The starting design is an antibody Fv whose heavy and light chains sit against diphthamide biosynthesis protein 3.

Target sequence: MAVYHDEVEIEDFEYDEDTETYFYPCPCGDRFAITKEDLENGEEVATCPSCSLIVRVIYDKVSTGHIITTL

Starting design: VH: DVQLQESGPSLVKPSQTLSLTCSVTGDTISYGQWSWIRKFPGNRLEYMGYVGEYGSPSYNPSLKSRISITRDTSKNQYYLDLNSVTTEDTATYYCANNAVDYWGQGTLVTVSA VL: DIVLTQSPATLSVTPGNSVSLSCRASQSVKPFLHWYQQKSHESPRLLIKYVGFGLSGIPSRFRGRGRGTRFRLSINSVETEDFGMYFCQQNHSDPYTFGGGTKLEIK

The two are predicted to dock like this:
């Protein structure tokens, strides 16, 4: 049911150290955003605050040894 | 080169409905968020709400059911209706699309008996 | 609703001096915190988007930073055209909200 505008590798996002946030350009003129904390919590969806578009973020959750590897 | 322009009455009596139009040129309102923002005497800004894709609105709860934001994509206009106004609704009203920092020049609406 | 508390309400400064304006959010909004300037008789203008991203054409003397719920707008070496109102704004959660504003005025 969710319709992603795109599926984007995390390496293609622009990382901002000050906010610890990954950004990717949105067609509406704003940006998709997902925080480092969200990624660490297993979030896969970057949202744009100015429209309804979403992107699926592709990254390797298992190799980081996170909460996702525990039941 | 996008322009937004507010139009409507500058004086409204208490208990009436305040109705404003935002005319947009240079871009389509069919997508994105198209907002109304007002600035009260004393320099306080309030985000009133927006109309988004498919005409779906989002409203500030402080305005409860008094507010309606609608659009007409064939005219490339969107509208503010604010019911049952009081003198506390006196403000400068702006239409805006903040994703790309587009603002109208603002229109002062005075609510006075 | 997310409350943005700006301080001070008024800041008097001699041109050439530097200032820092504060915005505190009632809950986490990072990175969706933005700064607007509004001069007399003008519409608001976006200065800083996403805490620290200066818009094209905005002088580099404007810098934003923040962590958690605490955000600051710094203006190094204030110029006479900088006087006016400054608002922080969040679009993390509906309804979007503005801070109460800081008036920057000449001392």
């Amino acid at each position: 049911m969710a319709v992603y505008h795109d599926e984007v590798e995390i390496e293609d996002f622009e990382y901002d150290e000050d906010t610890e946030t990954y950004f990717y350009p949105c067609p509406c003129g704003d940006r998709f955003a997902i925080t480092k904390e969200d990624l660490e919590n297993g979030e896969e969806v970057a949202t744009c605050p100015s429209c309804s578009l979403i992107v699926r973020v592709i990254y390797d959750k298992v190799s980081t040894g996170h909460i996702i590897t525990t039941l | 080169d996008v322009q937004l322009q507010e139009s409507g009455p500058s004086l409204v009596k208490p208990s009436q409905t305040l109705s404003l139009t935002c005319s947009v040129t240079g871009d389509t309102i069919s997508y994105g968020q198209w907002s109304w923002i007002r600035k009260f005497p004393g320099n306080r800004l309030e985000y009133m709400g927006y109309v988004g894709e498919y005409g779906s609105p989002s409203y500030n709860p402080s305005l409860k059911s008094r507010i309606s934001i609608t659009r007409d994509t064939s005219k490339n206009q969107y509208y503010l209706d604010l019911n049952s106004v009081t003198t506390e609704d006196t403000a400068t009203y702006y239409c805006a699309n903040n994703a790309v920092d587009y603002w109208g020049q603002g229109t002062l609406v005075t609510v006075s008996a | 609703d997310i409350v943005l508390t700006q301080s001070p309400a008024t800041l008097s400064v001699t041109p050439g001096n530097s200032v820092s304006l504060s915005c505190r959010a009632s809950q986490s909004v990072k990175p969706f915190l933005h700064w607007y300037q509004q001069k007399s008789h003008e519409s608001p203008r976006l200065l800083i988007k996403y805490v620290g991203f200066g818009l094209s054409g905005i002088p580099s003397r404007f810098r934003g930073r923040g962590r958690g719920t605490r955000f600051r707008l710094s203006i190094n070496s204030v110029e006479t055209e900088d006087f006016g109102m400054y608002f922080c704004q969040q679009n993390h959660s509906d309804p979007y909200t503005f801070g109460g504003g800081t008036k920057l005025e000449i001392k």

Binder residues are marked heavy or light and numbered sequentially along each chain. All structures and outcomes here are computed, and none has been checked by experiment.

The light chain makes most of the contacts. Light Pro31, Tyr50 and Phe53 surround target Phe23, while light Lys49 forms a salt bridge with target Asp30. Light Phe32 lies against target Ala33 and Pro49, and heavy Gln33 and light Tyr96 hydrogen-bond to the backbone of that proline.

## Trial 1

Problem: What does heavy p.Glu53Arg do in CDR-H2?

Solution: It is predicted to be neutral and is not kept. Glutamate only grazes target Cys51 and Ser52, and arginine only grazes target Leu53, which may explain why reversing the charge matters so little.

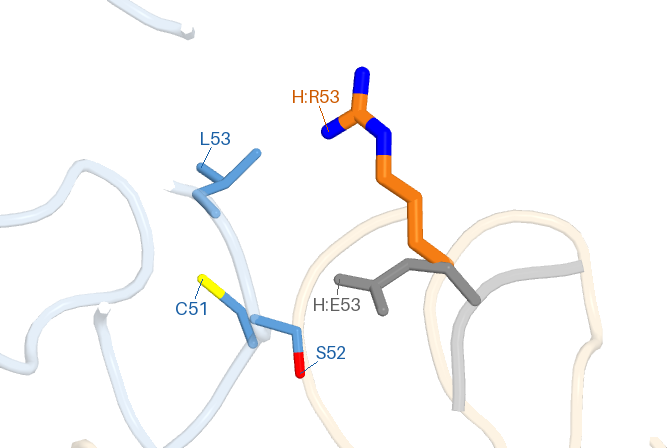
Heavy p.Glu53Arg is shown with target Cys51, Ser52 and Leu53, with old side chains gray, new ones orange and target residues blue. In every panel, a dashed line is a polar contact in that particular model; the discussion ignores those that don't recur across predictions.

## Trial 2

Problem: How does light p.Gly52His fare in CDR-L2?

Solution: Predicted binding is improved, making this the running best. Glycine has no stable contact, whereas histidine touches target Asp16 and Asp18 and hydrogen-bonds to Asp16. A donor beside these acidic residues plausibly outweighs the loss of heavy Gln33's bond to target Pro49.

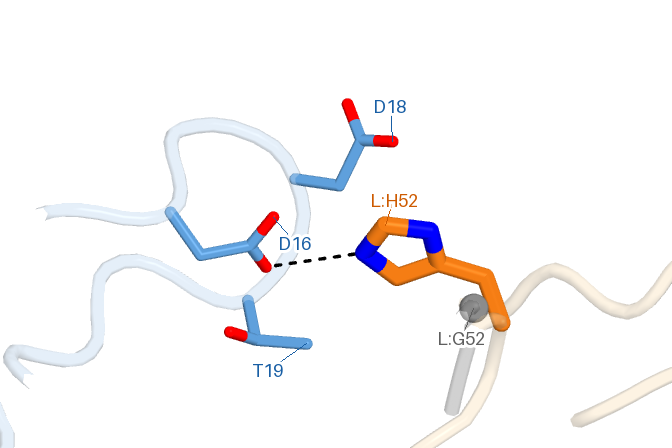
Light p.Gly52His appears with target Asp16, Asp18 and Thr19.

## Trial 3

Problem: What follows from combining light p.Tyr50Arg, p.Phe53Val and p.Tyr96Leu?

Solution: The set is predicted to be strongly deleterious and is discarded. It removes two rings from target Phe23 and Arg31, plus the tyrosines that hydrogen-bond to target Asp30 and Pro49. The variant cannot be placed reliably, and no single substitution can be blamed.

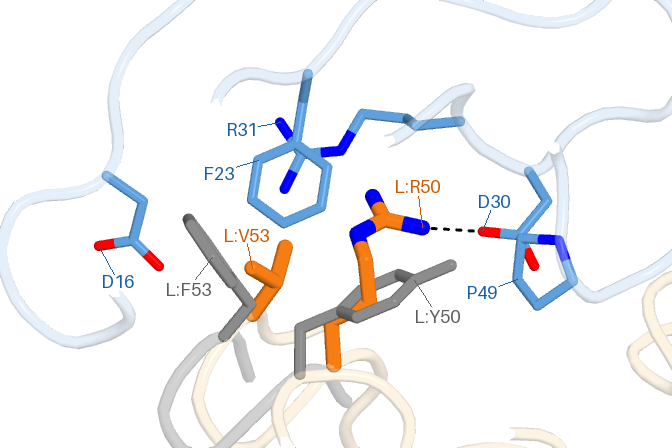
Light p.Tyr50Arg and p.Phe53Val are drawn with target Asp16, Phe23, Asp30, Arg31 and Pro49.

## Trial 4

Problem: What happens with light p.Phe53Pro in CDR-L2?

Solution: Predicted binding is reduced, so phenylalanine stays. Its ring rests against target Asp16, Phe23 and Arg31, while the proline variant has no dependable pose. Proline's constrained backbone may distort the loop.

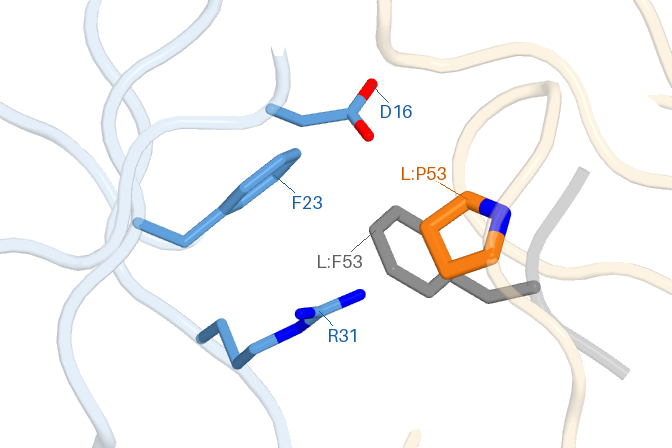
Light p.Phe53Pro is shown with target Asp16, Phe23 and Arg31.

## Trial 5

Problem: What is the effect of light p.Tyr50Val alone?

Solution: Predicted binding is sharply reduced, and the substitution is dropped. Tyrosine lies against target Phe23 and Arg31 and hydrogen-bonds to Asp30. Valine has neither its reach nor its hydroxyl, which may be why the variant's placement is uncertain.

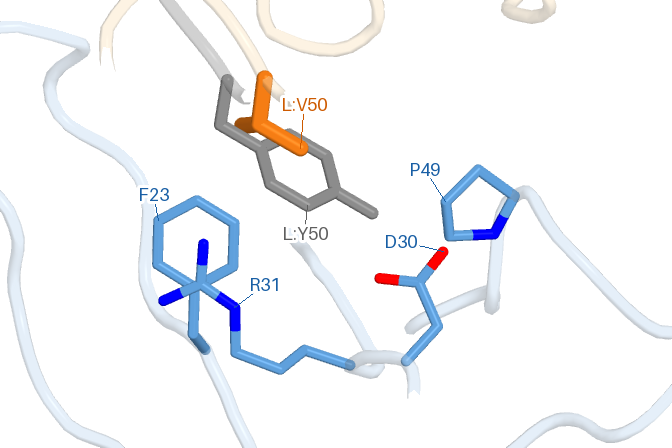
Light p.Tyr50Val appears with target Phe23, Asp30, Arg31 and Pro49.

## Trial 6

Problem: How does light p.Asn91Thr fare in CDR-L3?

Solution: It is predicted to be deleterious and is set aside. Asparagine sits against target Pro49, which threonine hardly reaches. The shorter, branched side chain probably fills this space less well.

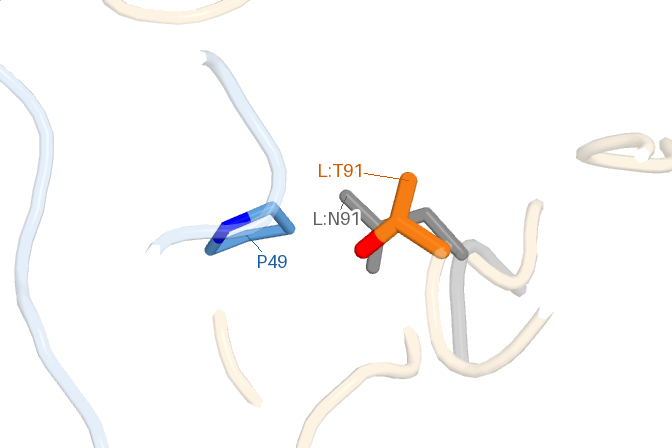
Light p.Asn91Thr is drawn with target Pro49.

## Trial 7

Problem: What does heavy p.Gln33Arg do in CDR-H1?

Solution: It is predicted to be beneficial and joins the running best. Both residues contact target Ser50 and Cys51. Glutamine makes a backbone-to-backbone hydrogen bond with Ser50, whereas arginine bonds to the backbones of target Pro49 and Cys51. Its length and multiple donors seem to suit this loop.

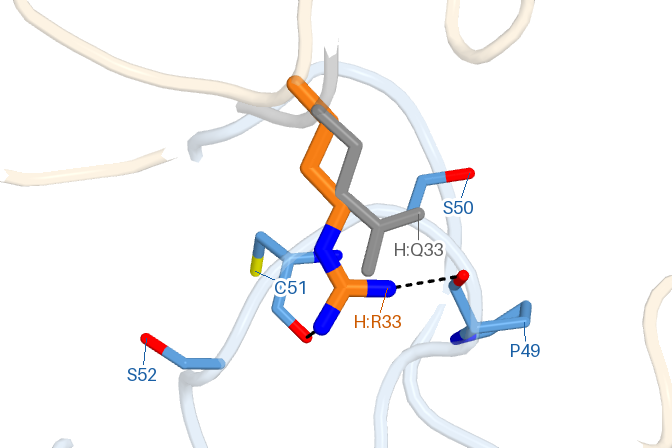
Heavy p.Gln33Arg is shown with target Pro49, Ser50, Cys51 and Ser52.

## Trial 8

Problem: What follows from light p.Phe53Ile?

Solution: Predicted binding is essentially unchanged, and phenylalanine is retained. Its contacts with target Asp16 and Phe23 give way to faint ones with Phe23 and Arg31. The ring thus seems dispensable, suggesting that proline's earlier cost comes from its backbone.

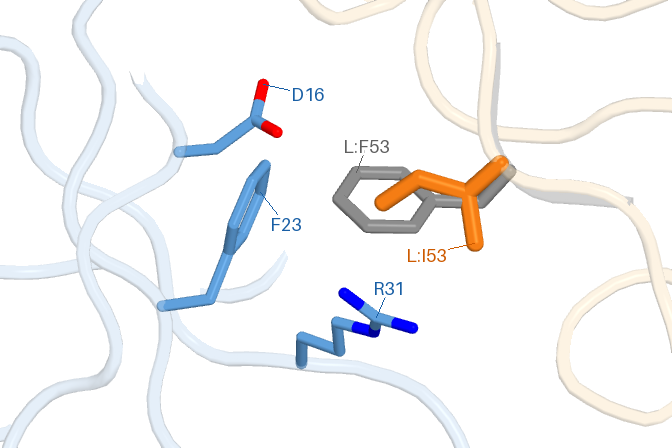
Light p.Phe53Ile appears with target Asp16, Phe23 and Arg31.

## Trial 9

Problem: What happens with heavy p.Tyr31Phe in CDR-H1?

Solution: Predicted binding is improved, giving a new running best. Tyrosine makes no lasting contact, but phenylalanine settles against target Pro27, Cys28, Cys51 and Leu53. Losing the hydroxyl probably suits this largely nonpolar patch.

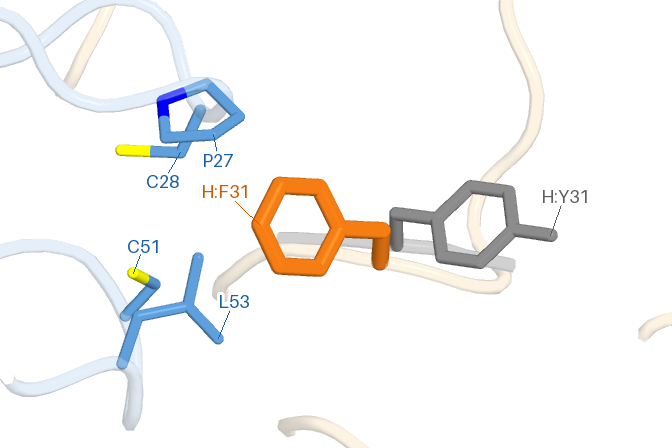
Heavy p.Tyr31Phe is drawn with target Pro27, Cys28, Cys51 and Leu53.

## Trial 10

Problem: How do heavy p.Phe31Asn, heavy p.Gly32Lys and light p.Tyr96Met fare together?

Solution: The set is predicted to be beneficial, and all three enter the running best. Their own contacts do not explain this. Heavy Asn31 gives up the nonpolar patch, heavy Lys32 brushes target Cys28 where glycine brushes Ser50 and Cys51, and light Met96 skims target Pro49 without tyrosine's hydrogen bond.

Elsewhere, heavy Asn98 gains a hydrogen bond to the target Cys28 backbone and contact with Ser50, and light Tyr50 reaches target Pro49. Heavy Arg33 loses its bond to that proline, and heavy Val100 leaves target Gly29. This rearrangement may underlie the gain, which cannot be assigned to one substitution.

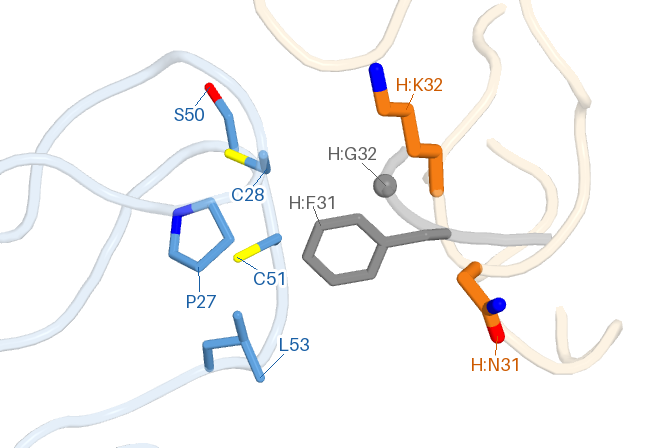
Heavy p.Phe31Asn and p.Gly32Lys are shown with target Pro27, Cys28, Ser50, Cys51 and Leu53.

## Trial 11

Problem: What is the effect of heavy p.Lys32Tyr?

Solution: It is predicted to be neutral, so lysine remains. Tyrosine meets target Cys28 more fully and heavy Glu53 gains contact with target Cys51, but light Tyr50 loses target Pro49. These shifts may cancel out.

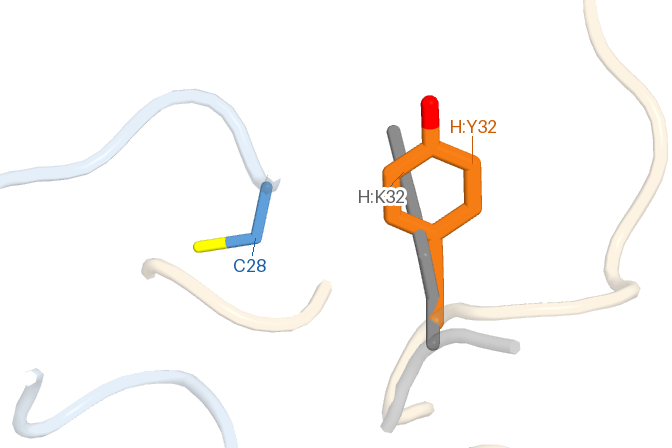
Heavy p.Lys32Tyr appears with target Cys28.

## Trial 12

Problem: What does light p.Pro31Thr do in CDR-L1?

Solution: Predicted binding is greatly reduced, and proline stays. Its ring fits against target Thr19, Thr21 and Phe23, while threonine keeps only Thr19. Light Lys30 leaves Thr19 for a salt bridge with target Asp38, and light Arg67 forms one with target Glu20. These apparently cannot replace the close fit.

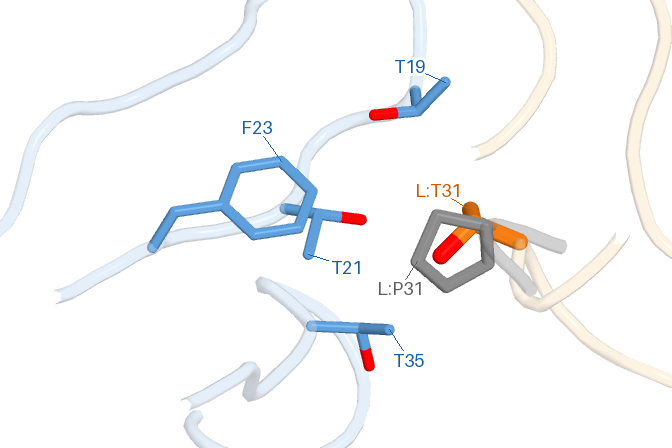
Light p.Pro31Thr is drawn with target Thr19, Thr21, Phe23 and Thr35.

## Trial 13

Problem: What follows from light p.Phe32Asp in CDR-L1?

Solution: It is predicted to be highly deleterious and is not kept. Phenylalanine covers target Ala33 and Pro49, whereas aspartate holds no consistent contact. A short, charged side chain is probably a poor match for this nonpolar surface.

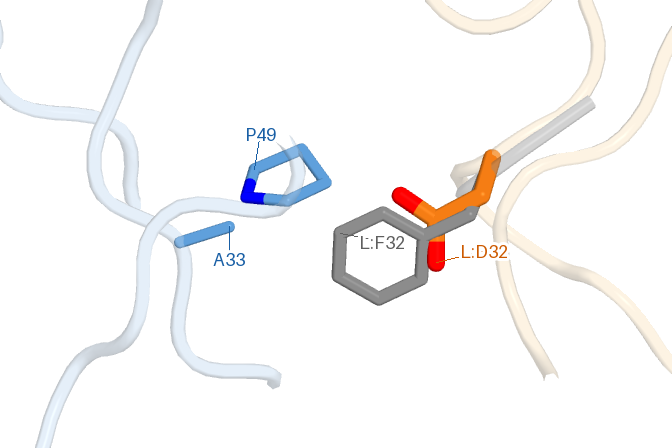
Light p.Phe32Asp is shown with target Ala33 and Pro49.

## Trial 14

Problem: What happens with heavy p.Arg33Ala?

Solution: Predicted binding is markedly reduced, so arginine stays. In the running best it lies along target Ser50 and Cys51. Alanine is likely too short to do so, and the variant finds no reliable pose.

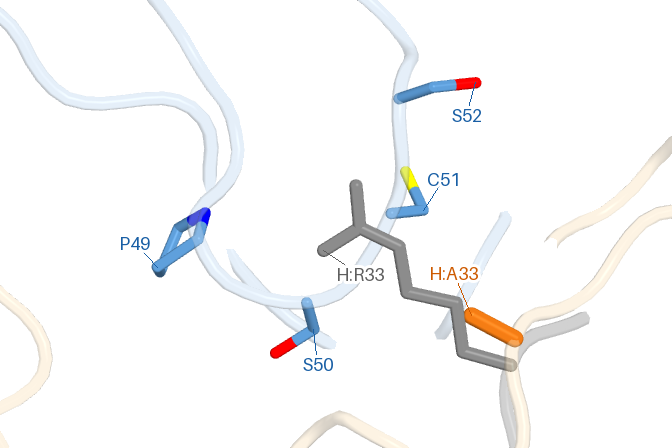
Heavy p.Arg33Ala appears with target Pro49, Ser50, Cys51 and Ser52.

## Trial 15

Problem: How do light p.Phe32Val, p.Tyr50Asn and p.Asn91Ile fare together?

Solution: The combination is predicted to be strongly deleterious and is dropped. All three original residues touch target Pro49, so that surface may lose much of its cover, along with the tyrosine's hold on target Phe23, Asp30 and Arg31. The pose is uncertain and the individual effects cannot be separated.

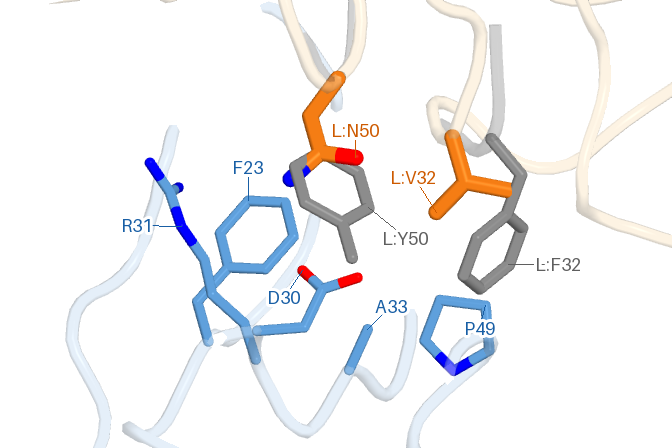
Light p.Tyr50Asn and p.Phe32Val are laid onto the earlier design's pose with target Phe23, Asp30, Arg31, Ala33 and Pro49.

## Trial 16

Problem: What is the effect of light p.Tyr50Lys?

Solution: Predicted binding is severely reduced, and tyrosine is retained. Lysine could in principle pair with target Asp30, yet no trustworthy pose emerges. As with valine, the likely loss is a broad ring that spans target Phe23, Arg31 and Pro49 while presenting a hydroxyl to Asp30.

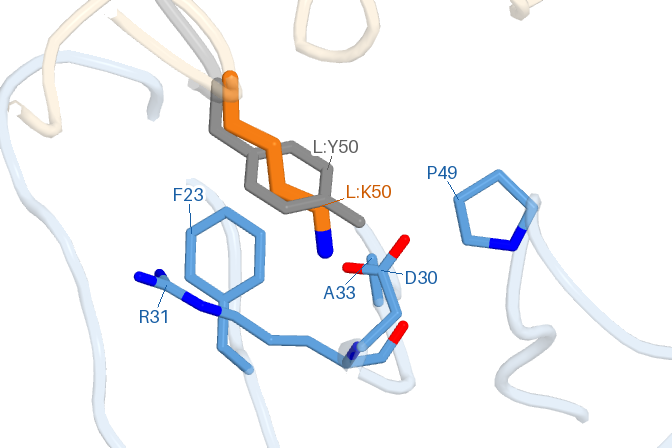
Light p.Tyr50Lys is laid onto the earlier design's pose with target Phe23, Asp30, Arg31, Ala33 and Pro49.

## Trial 17

Problem: What does heavy p.Arg33Thr do?

Solution: It is predicted to be very deleterious and is discarded, with the variant's placement unresolved. Threonine is polar but, like alanine, short, suggesting that reach toward target Ser50 and Cys51 matters more than polarity alone.

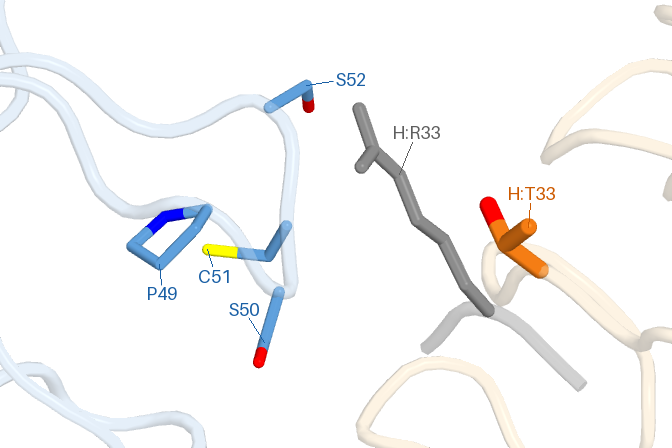
Heavy p.Arg33Thr is drawn with target Pro49, Ser50, Cys51 and Ser52.

## Trial 18

Problem: What follows from heavy p.Asn98His in CDR-H3?

Solution: Predicted binding is greatly reduced, so asparagine stays. Histidine still touches target Ser50 but loses the hydrogen bond to the Cys28 backbone. Heavy Arg33 shifts from Ser50 to target Ser52, which heavy Glu53 also contacts. The bulkier ring probably cannot reproduce the amide's geometry.

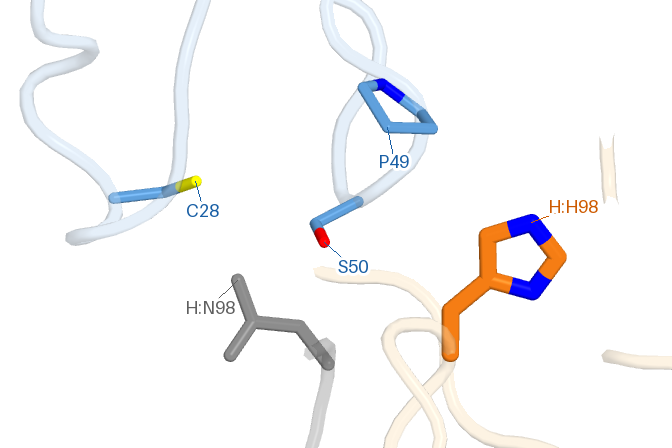
Heavy p.Asn98His is shown with target Cys28, Pro49 and Ser50.

## What the target wants

The overall best design comes from trial 10. It differs from the start by heavy p.Tyr31Asn, p.Gly32Lys and p.Gln33Arg and light p.Gly52His and p.Tyr96Met. Its predicted binding is much improved, and its modelled interface is confident.

Final design: VH: DVQLQESGPSLVKPSQTLSLTCSVTGDTISNKRWSWIRKFPGNRLEYMGYVGEYGSPSYNPSLKSRISITRDTSKNQYYLDLNSVTTEDTATYYCANNAVDYWGQGTLVTVSA VL: DIVLTQSPATLSVTPGNSVSLSCRASQSVKPFLHWYQQKSHESPRLLIKYVHFGLSGIPSRFRGRGRGTRFRLSINSVETEDFGMYFCQQNHSDPMTFGGGTKLEIK

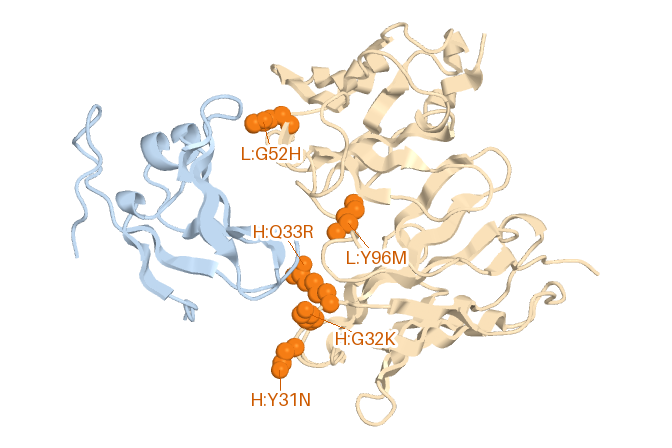
The final complex shows the target in pale blue, the binder in pale orange and side chains that differ from the start as orange spheres.

The predictions favor close-fitting rings over target Phe23, Ala33 and Pro49, supplied by light Pro31, Phe32 and Tyr50. Around these they favor well-placed polar groups: the light Tyr50 hydroxyl at target Asp30, light His52 at target Asp16, light Asn91 beside target Pro49 and heavy Asn98 at the target Cys28 backbone. Heavy position 33 does best with a long arginine along target Ser50 and Cys51. The light Lys49 salt bridge to target Asp30 persists but is never tested.

Heavy positions 32 and 53 appear tolerant, and light position 53 accepts isoleucine. The predictions argue against proline at that light position, short side chains at heavy 33, histidine at heavy 98, threonine at light 31 or 91, aspartate at light 32, and giving up the ring of light Tyr50.